# Side chains at the interface of a TY-Chap minibinder

The target was a TY-Chap N-terminal domain-containing protein from Streptomyces, possibly just one domain of it.

Target sequence: MSKKQTQPWSEFRTRLREEVAALSAGDSLLVAEPDPAGGPAPDEVGPRRWRRRPKPRRGIGRYVQFLRWDEGIGAECVSRSYRDTTDEQQRRLLGLGWSDPRDHPPRSGRSDNHEMWFGLDEVDRPAEICEQSLRILGDEAPDERWTWQQDPPAGHGFRG

Starting binder: DDDDPYAFHRLRMQVKGVLMELRKEGKHPERVKELAEEFDEYVKDIEDYKKGKEALEKLAALLQ

The two are predicted to dock like this:
Amino acid sequence: MSKKQTQPWSEFRTRLREEVAALSAGDSLLVAEPDPAGGPAPDEVGPRRWRRRPKPRRGIGRYVQFLRWDEGIGAECVSRSYRDTTDEQQRRLLGLGWSDPRDHPPRSGRSDNHEMWFGLDEVDRPAEICEQSLRILGDEAPDERWTWQQDPPAGHGFRG
Amino acid sequence: DDDDPYAFHRLRMQVKGVLMELRKEGKHPERVKELAEEFDEYVKDIEDYKKGKEALEKLAALLQ
């Protein structure tokens, strides 16, 4: 195996930049750590007991998501709603410019994750922000076990 | 449908993408508004991931 794997954040930034740039309007991308082996049963972590924040210590790793719009890119980073984070980690994420999901209006369509908007002219910034965010959330670098999943809109090929 | 812990979040984004596509088409605007309101209900205050995923699957099927 090439030692290119020992510089995984550089490879991560390059790949993320390319994959986000390749999205067509309506397409989305998820980039995520693999599930922890032996994690809790889903119904013990399920949102039924969580009208507030769930306890995502198990079953959810670090992840970011993107949705391509005609005029820009909506991004999400996993929040304390789904994964344990320290107060310092949360403060640092907000300091990068991520929204605080506690401030999202109830009828906004915004999620319980941190959100950020990028213009299409910001070609490098999504990858830079997401690398910094994932490094805030954990020390382990990405590797070949990570999921990179691109999805069309549920109603099939938005752009054909 | 899978044990993939990200299934809800992937489906949530896929449905949001469909709603964006439907707004661009401009067909059936009252139905699109109703579906967007229903989607908004499932994006926040989700009570149960399984139920939320099932609801989004139903929305996705209606939006094809």

Every structure and outcome here was computed, and none was confirmed by experiment.

## The start of the first helix

We looked first at Y6H+R10M+D45F+D48N, and the predicted call was much weaker binding. No reliable placement emerged for this mutant. In the starting binder, Tyr6 lay against the target's Leu30, Ala32, Ile60 and Tyr63 and hydrogen-bonded to its backbone, while Arg10 formed a salt bridge with target Asp151. The binder's Asp45 and Asp48 had no lasting contacts. Losing the two helix anchors was a plausible cause, though the swaps came together. The starting binder remained the template, the best design so far.

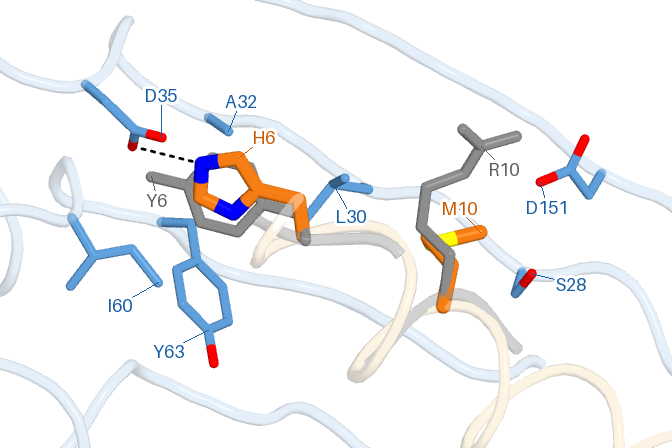
Y6H and R10M near target Leu30, Tyr63 and Asp151, with old side chains gray, new ones orange and target residues blue. The close-ups each come from a single predicted structure, whose polar contacts are dashed; the text follows the consensus of the predictions, so the two can differ.

For the P5F mutant, the interface was predicted to bind worse. The binder's Pro5 had only grazed the target, whereas phenylalanine reached the target's Ile60, Tyr63 and Tyr82. But the binder shifted, and its Tyr6 lost Ile60 and its hydrogen bonds to the target backbone. The new ring may have displaced a more useful neighbor.

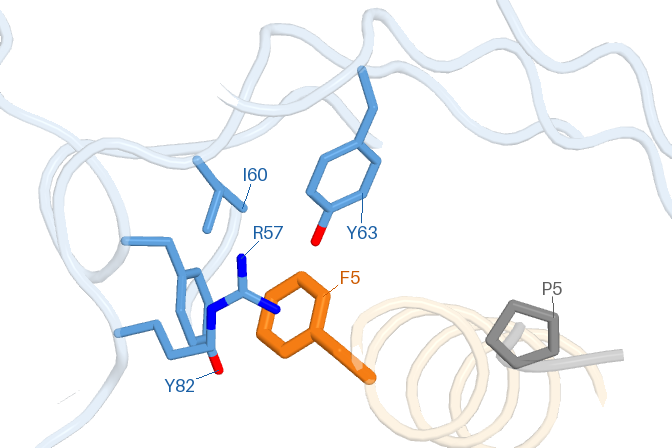
P5F near target Ile60, Tyr63 and Tyr82, with the old binder laid onto the new pose.

The predicted grip of H9F neither tightened nor loosened. Like the binder's His9, phenylalanine rested against target Tyr63 and Tyr82. It gave up the hydrogen bond to Tyr63 but reached target Ile60, so added nonpolar contact perhaps offset the loss. The template stayed.

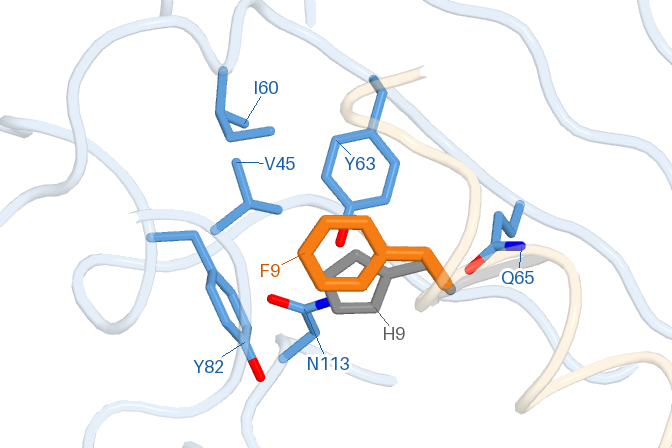
H9F beside target Ile60, Tyr63, Gln65 and Tyr82.

Next came P5H+Y6T+E21I+K51Y, with a large predicted drop in binding and no trustworthy pose. The binder's Pro5 and Glu21 had been marginal at the interface, and Lys51 had no steady contact. That left Tyr6 as the likeliest loss, since threonine cannot cover the same nonpolar patch, but this mutant did not isolate it.

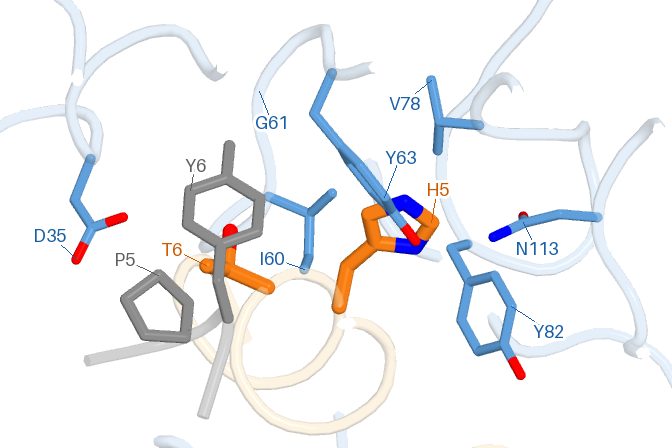
Y6T and P5H near target Ile60, Tyr63 and Tyr82, with the mutant laid onto the earlier pose.

## The edges of the interface

With D40E, the modelled interface bound about as before. The binder's Asp40, in the second helix, had skimmed a target loop. The longer glutamate met that loop's Arg107 and hydrogen-bonded to the backbone of its Gly109, and the pose moved. These contacts brought no clear gain, and the swap was left behind.

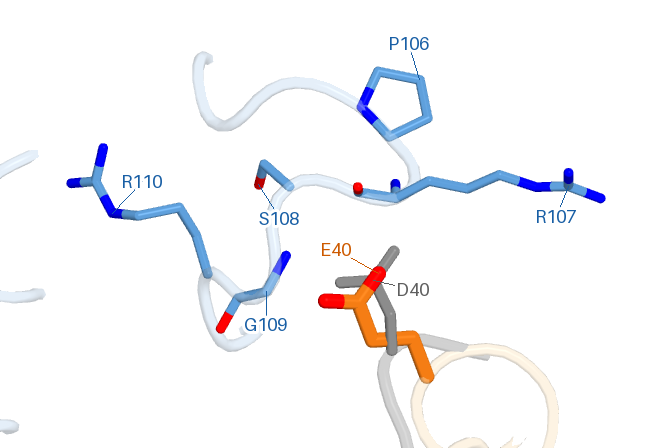
D40E beside target Arg107, Gly109 and Arg110.

The expected grip of P5L+Y49F+Q64M was also little changed. In a shifted pose, the binder's Leu5 reached target Ile60 and Tyr82, its third-helix Phe49 met Tyr82 too, and its terminal Met64 touched target Gly155. The old residues had offered little or no contact, yet the extra nonpolar surface did not improve on the template.

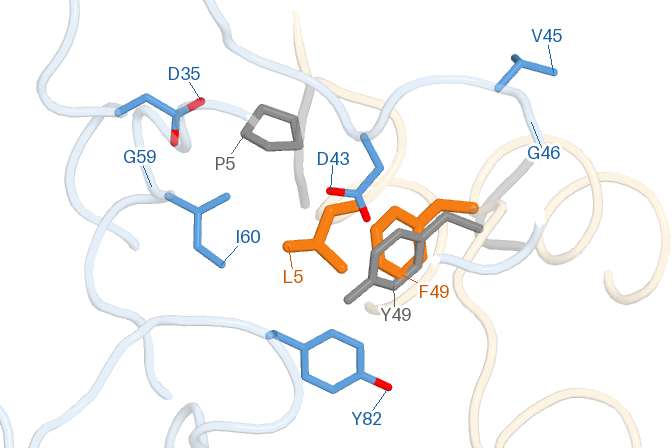
P5L and Y49F near target Ile60 and Tyr82.

## The middle of the first helix and the target's basic loop

For D1S+H9Q+G17Y, the predicted call was stronger binding. Binder position 1 stayed clear of the target, and Gln9 reproduced the contacts of His9, including the hydrogen bond to target Tyr63. The conspicuous change was at binder position 17. Glycine, with no side chain, had scarcely reached the target, while tyrosine spread across its Ala25, Gly26, Leu67, Trp69 and Pro153.

The pose shifted, and the binder's Lys24 lost a salt bridge to target Asp70. Covering that largely nonpolar patch may have outweighed this, although the credit belonged to the set. All three swaps entered the template.

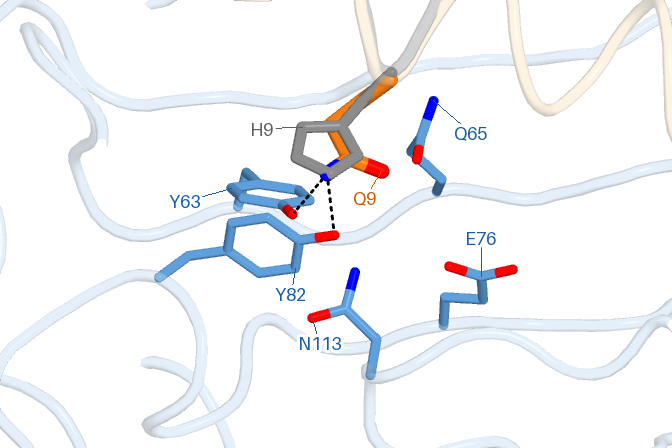
H9Q beside target Tyr63, Gln65 and Tyr82.

With D45F alone, the interface was predicted to bind better. At the end of the binder's second helix, aspartate had merely brushed target Arg53. Phenylalanine settled against the target's Arg52, Arg53 and Pro54, and binder Phe8 gained contact with target Arg57. An acid might seem the natural partner for so basic a loop, but arginine's flat end and long hydrocarbon stem also suit an aromatic ring, which probably explained the gain. Phe45 was carried forward.

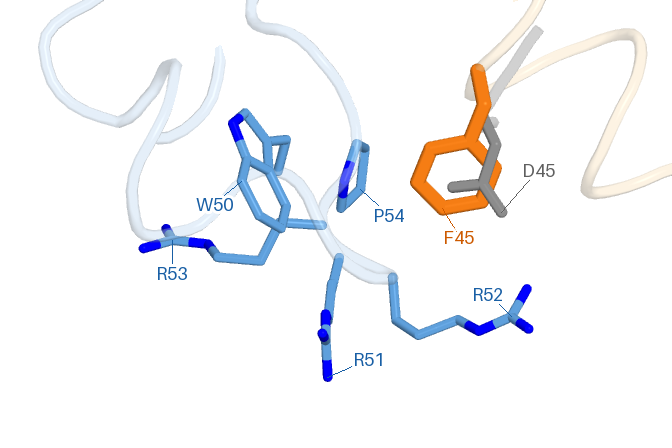
D45F against target Arg52, Arg53 and Pro54.

## The third helix and the target's central strands

The modelled grip of L56V loosened. Valine, like leucine at this position in the binder's third helix, touched target Ala154. However, binder Ala60 lost its contact with that alanine, and binder Gln14 rearranged along the same loop. The shorter, branched side chain may have seated the helix less well.

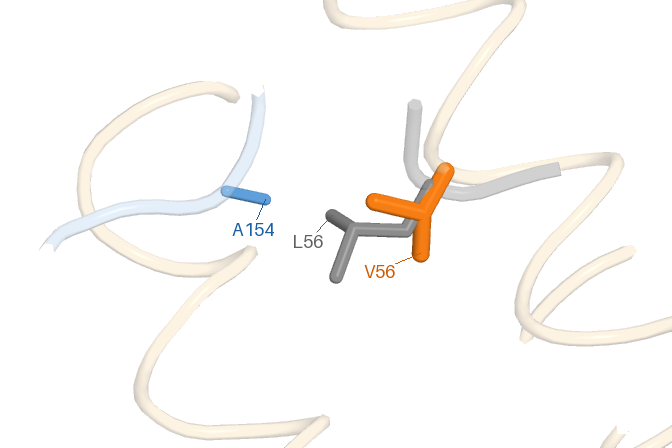
L56V beside target Ala154.

We then looked at M13I, and the predicted call was no real change. In the binder's first helix, isoleucine lay against target Gln65 and Leu67, just as methionine had. Binder Gln14 traded a hydrogen bond to the backbone of target Pro152 for one to Asp151. Either nonpolar side chain seemed to serve, and the template kept methionine.

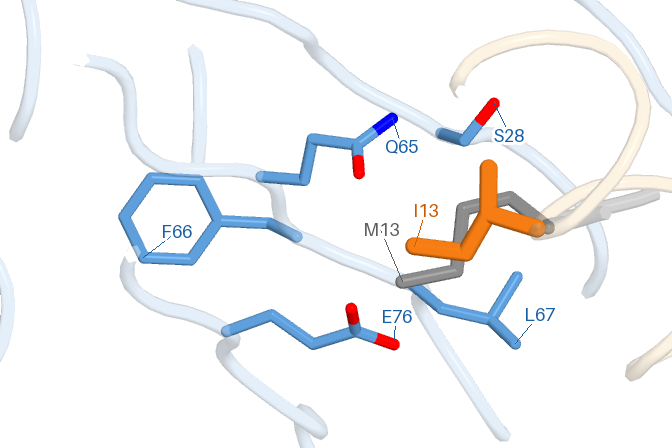
M13I against target Gln65 and Leu67.

For D4P+M13I+K51E, the interface was predicted to bind far worse. Binder Ile13 again met target Gln65 and Leu67, and binder positions 4 and 51 had no steady contact before or after. Binder Gln14 lost its bond to Pro152, but the contacts did not explain so large a fall. Since M13I alone was neutral, suspicion fell on the other swaps or the combination.

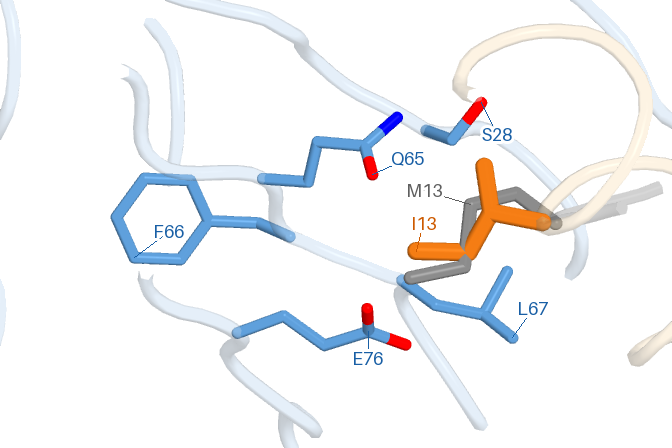
M13I among target Gln65, Phe66 and Leu67.

The predicted grip of L56R loosened sharply. Arginine lost leucine's contact with target Ala154, the pose shifted, and the binder's Ala60 and Tyr17 came away from target Ala154 and Pro153, respectively. A long, charged side chain was presumably a poor match for this small nonpolar site.

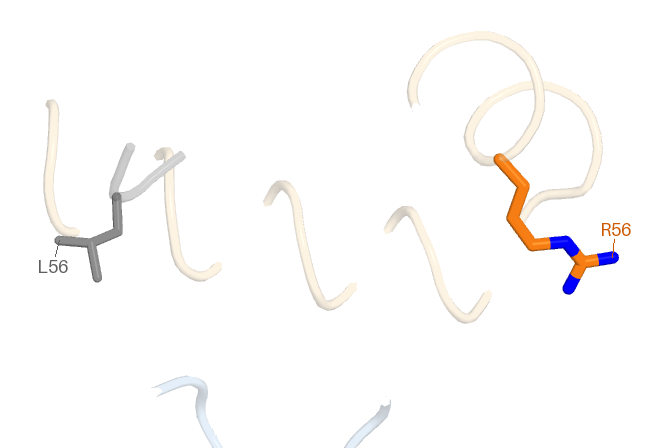
L56R, with the old binder laid onto the new pose and no target residue close enough to draw.

With L56Y, the predicted call was again much weaker binding. Tyrosine still touched target Ala154, and binder Lys44 gained a salt bridge to target Asp112, but binder Ala60 lost Ala154. Valine, arginine and tyrosine had all cost that contact, suggesting that leucine's particular shape held the third helix in place.

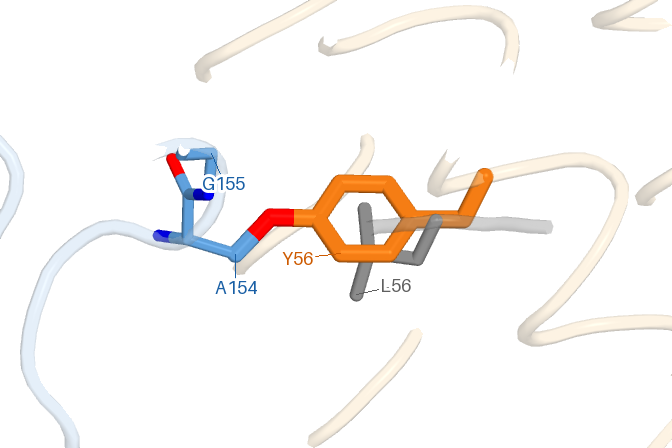
L56Y beside target Ala154 and Gly155.

For Y17V, the modelled interface bound worse. The binder's valine kept target Gly26 and Leu67 but no longer reached Ala25, Trp69 or Pro153, and binder Phe8 lost target Arg57. This single swap supported the idea that the broad ring of Tyr17 had contributed to the earlier gain.

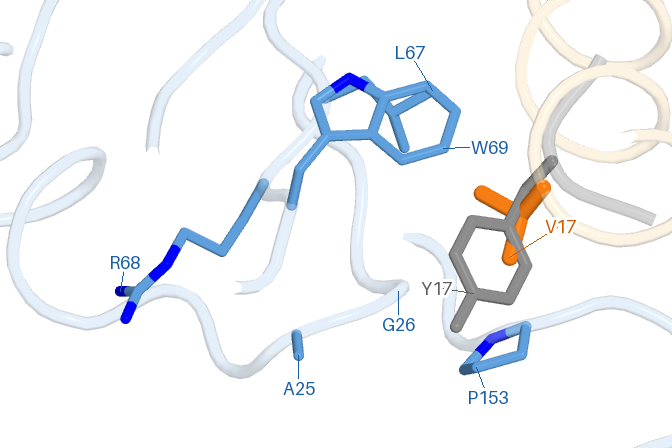
Y17V near target Ala25, Leu67, Trp69 and Pro153.

## Across the first and second helices

The predicted grip of R12L+M13I+I46V+E47G tightened. The binder's Arg12 gave up a salt bridge to target Glu76, and its replacement only grazed target Tyr82. Binder Ile13 added target Phe66 to Gln65 and Leu67, and binder Gln14 hydrogen-bonded to target Asp151.

At the end of the second helix, binder Val46 made a new backbone hydrogen bond to target Lys55, while Gly47 remained peripheral. Glycine's flexibility may have helped that stretch settle against the loop, but no swap could be credited alone. This mutant became the template.

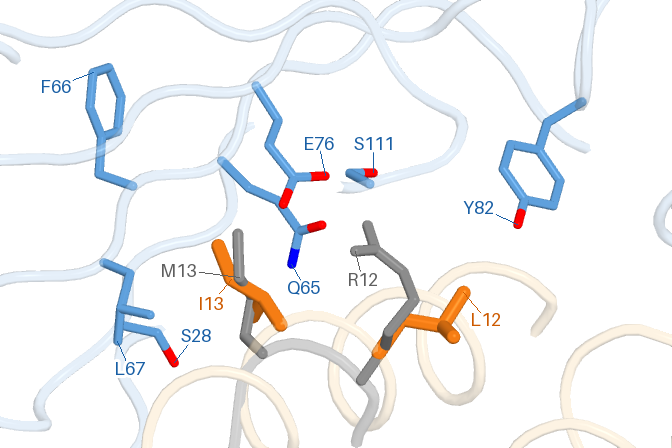
M13I and R12L near target Phe66, Leu67, Glu76 and Tyr82.

We looked next at Y6H+L12F+Q14Y+V18S. The predicted call was far weaker binding, with no dependable placement. The binder's Leu12 and Val18 had been marginal, but Tyr6 had covered the patch around target Leu30, and Gln14 had bonded to target Asp151. Every mutant replacing Tyr6 had fared badly, though always with other swaps alongside.

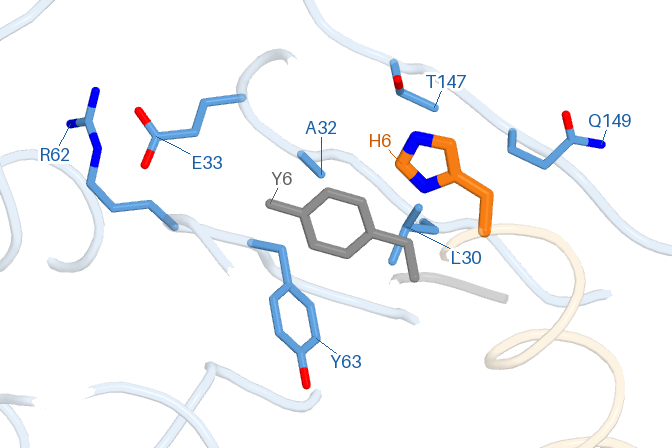
Y6H near target Leu30, Ala32 and Tyr63, with the mutant laid onto the earlier pose.

For I13H, the interface was predicted to bind much worse. The binder's histidine kept isoleucine's contacts with target Gln65, Phe66 and Leu67 and added Glu76, so lost contacts were not the explanation. Methionine and isoleucine had both been tolerated, and burying a rigid polar ring here was perhaps costly.

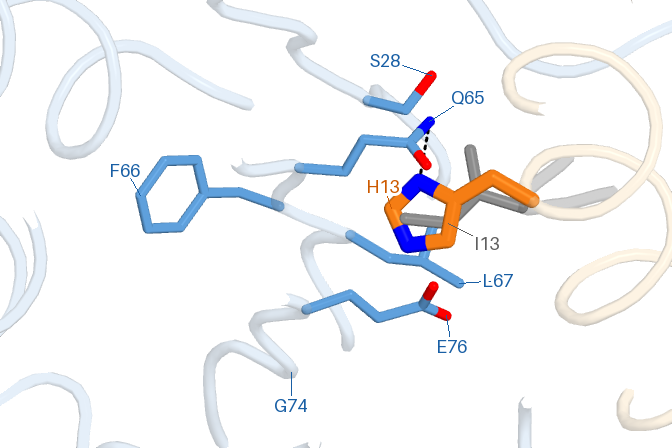
I13H among target Gln65, Phe66, Leu67 and Glu76.

The expected grip of R10H+Y17V+K44R+L56P loosened greatly, and its pose was uncertain. The binder's Arg10 and Lys44 had formed salt bridges with target Asp151 and Asp112, respectively. Y17V had already hurt alone, and proline in place of binder Leu56 could have disrupted the third helix. The blame could not be divided.

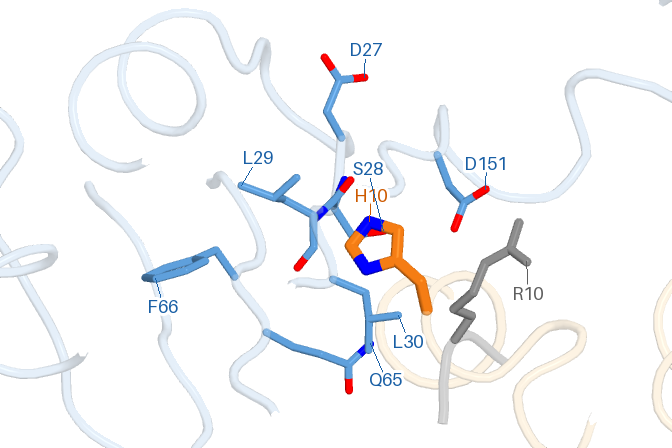
R10H near target Leu30 and Asp151, with the mutant laid onto the earlier pose.

For F8E+V43D+F45W, the predicted call was a large loss of binding. The binder's Phe8 had leaned on target Arg57, Val43 had made a backbone hydrogen bond to that arginine, and Phe45 had rested against target Arg52 through Pro54. In the shifted pose, none of the replacements held a steady contact, and binder Glu41 lost its salt bridge to Arg52. Shape may have mattered more to this loop than added negative charge, though tryptophan's bulk could also have been responsible.

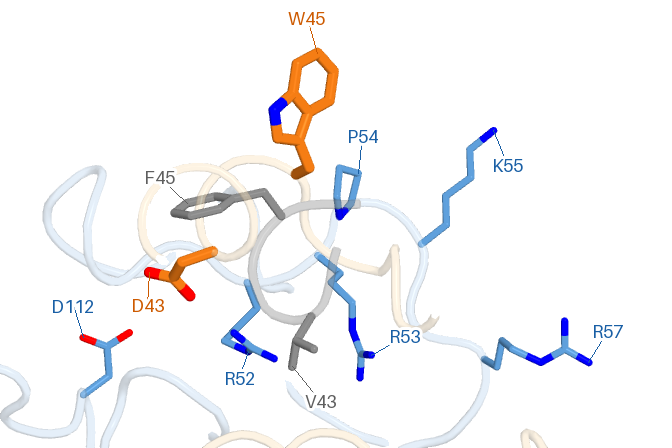
F45W and V43D near target Arg52, Pro54, Lys55 and Arg57.

## What the target wanted from a binder

The best design carried D1S+H9Q+R12L+M13I+G17Y+D45F+I46V+E47G. It was predicted to bind far better than the starting binder, with a confidently modelled interface.

Final binder: SDDDPYAFQRLLIQVKYVLMELRKEGKHPERVKELAEEFDEYVKFVGDYKKGKEALEKLAALLQ

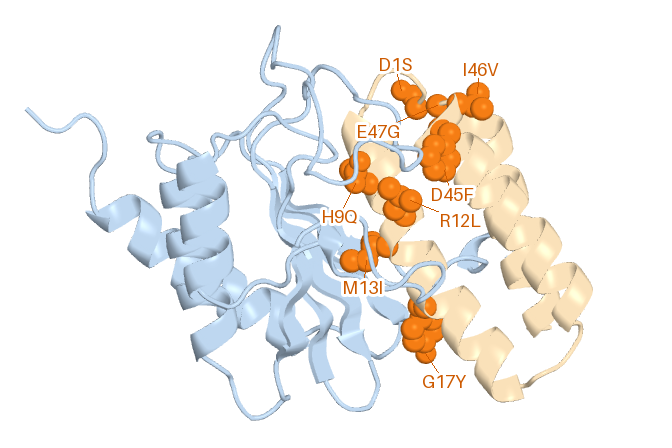
The final complex, with the target pale blue, the binder pale orange and side chains that differ from the start as orange spheres.

Along the binder's first helix, the predictions favored a broad aromatic at 17, over target Leu67 and Trp69, and nonpolar methionine or isoleucine at 13. Position 9 accepted histidine, phenylalanine or glutamine. Binder Tyr6 by target Leu30 and Tyr63, and binder Arg10 and Gln14 by target Asp151, also appeared worth keeping, though none was changed alone.

Toward the target's basic loop, the predictions favored phenylalanine at binder position 45. The best model supported it with binder Phe8, backbone hydrogen bonds from positions 43, 44 and 46, and salt bridges from Glu41 and Lys44. In the third helix, leucine at 56 suited target Ala154 better than any replacement tried.

The predictions argued against phenylalanine at binder position 5, histidine at 13, a small side chain at 17, and valine, arginine or tyrosine at 56. Extra contacts at the edges brought little predicted benefit, and the better designs covered open patches while keeping the existing anchors seated.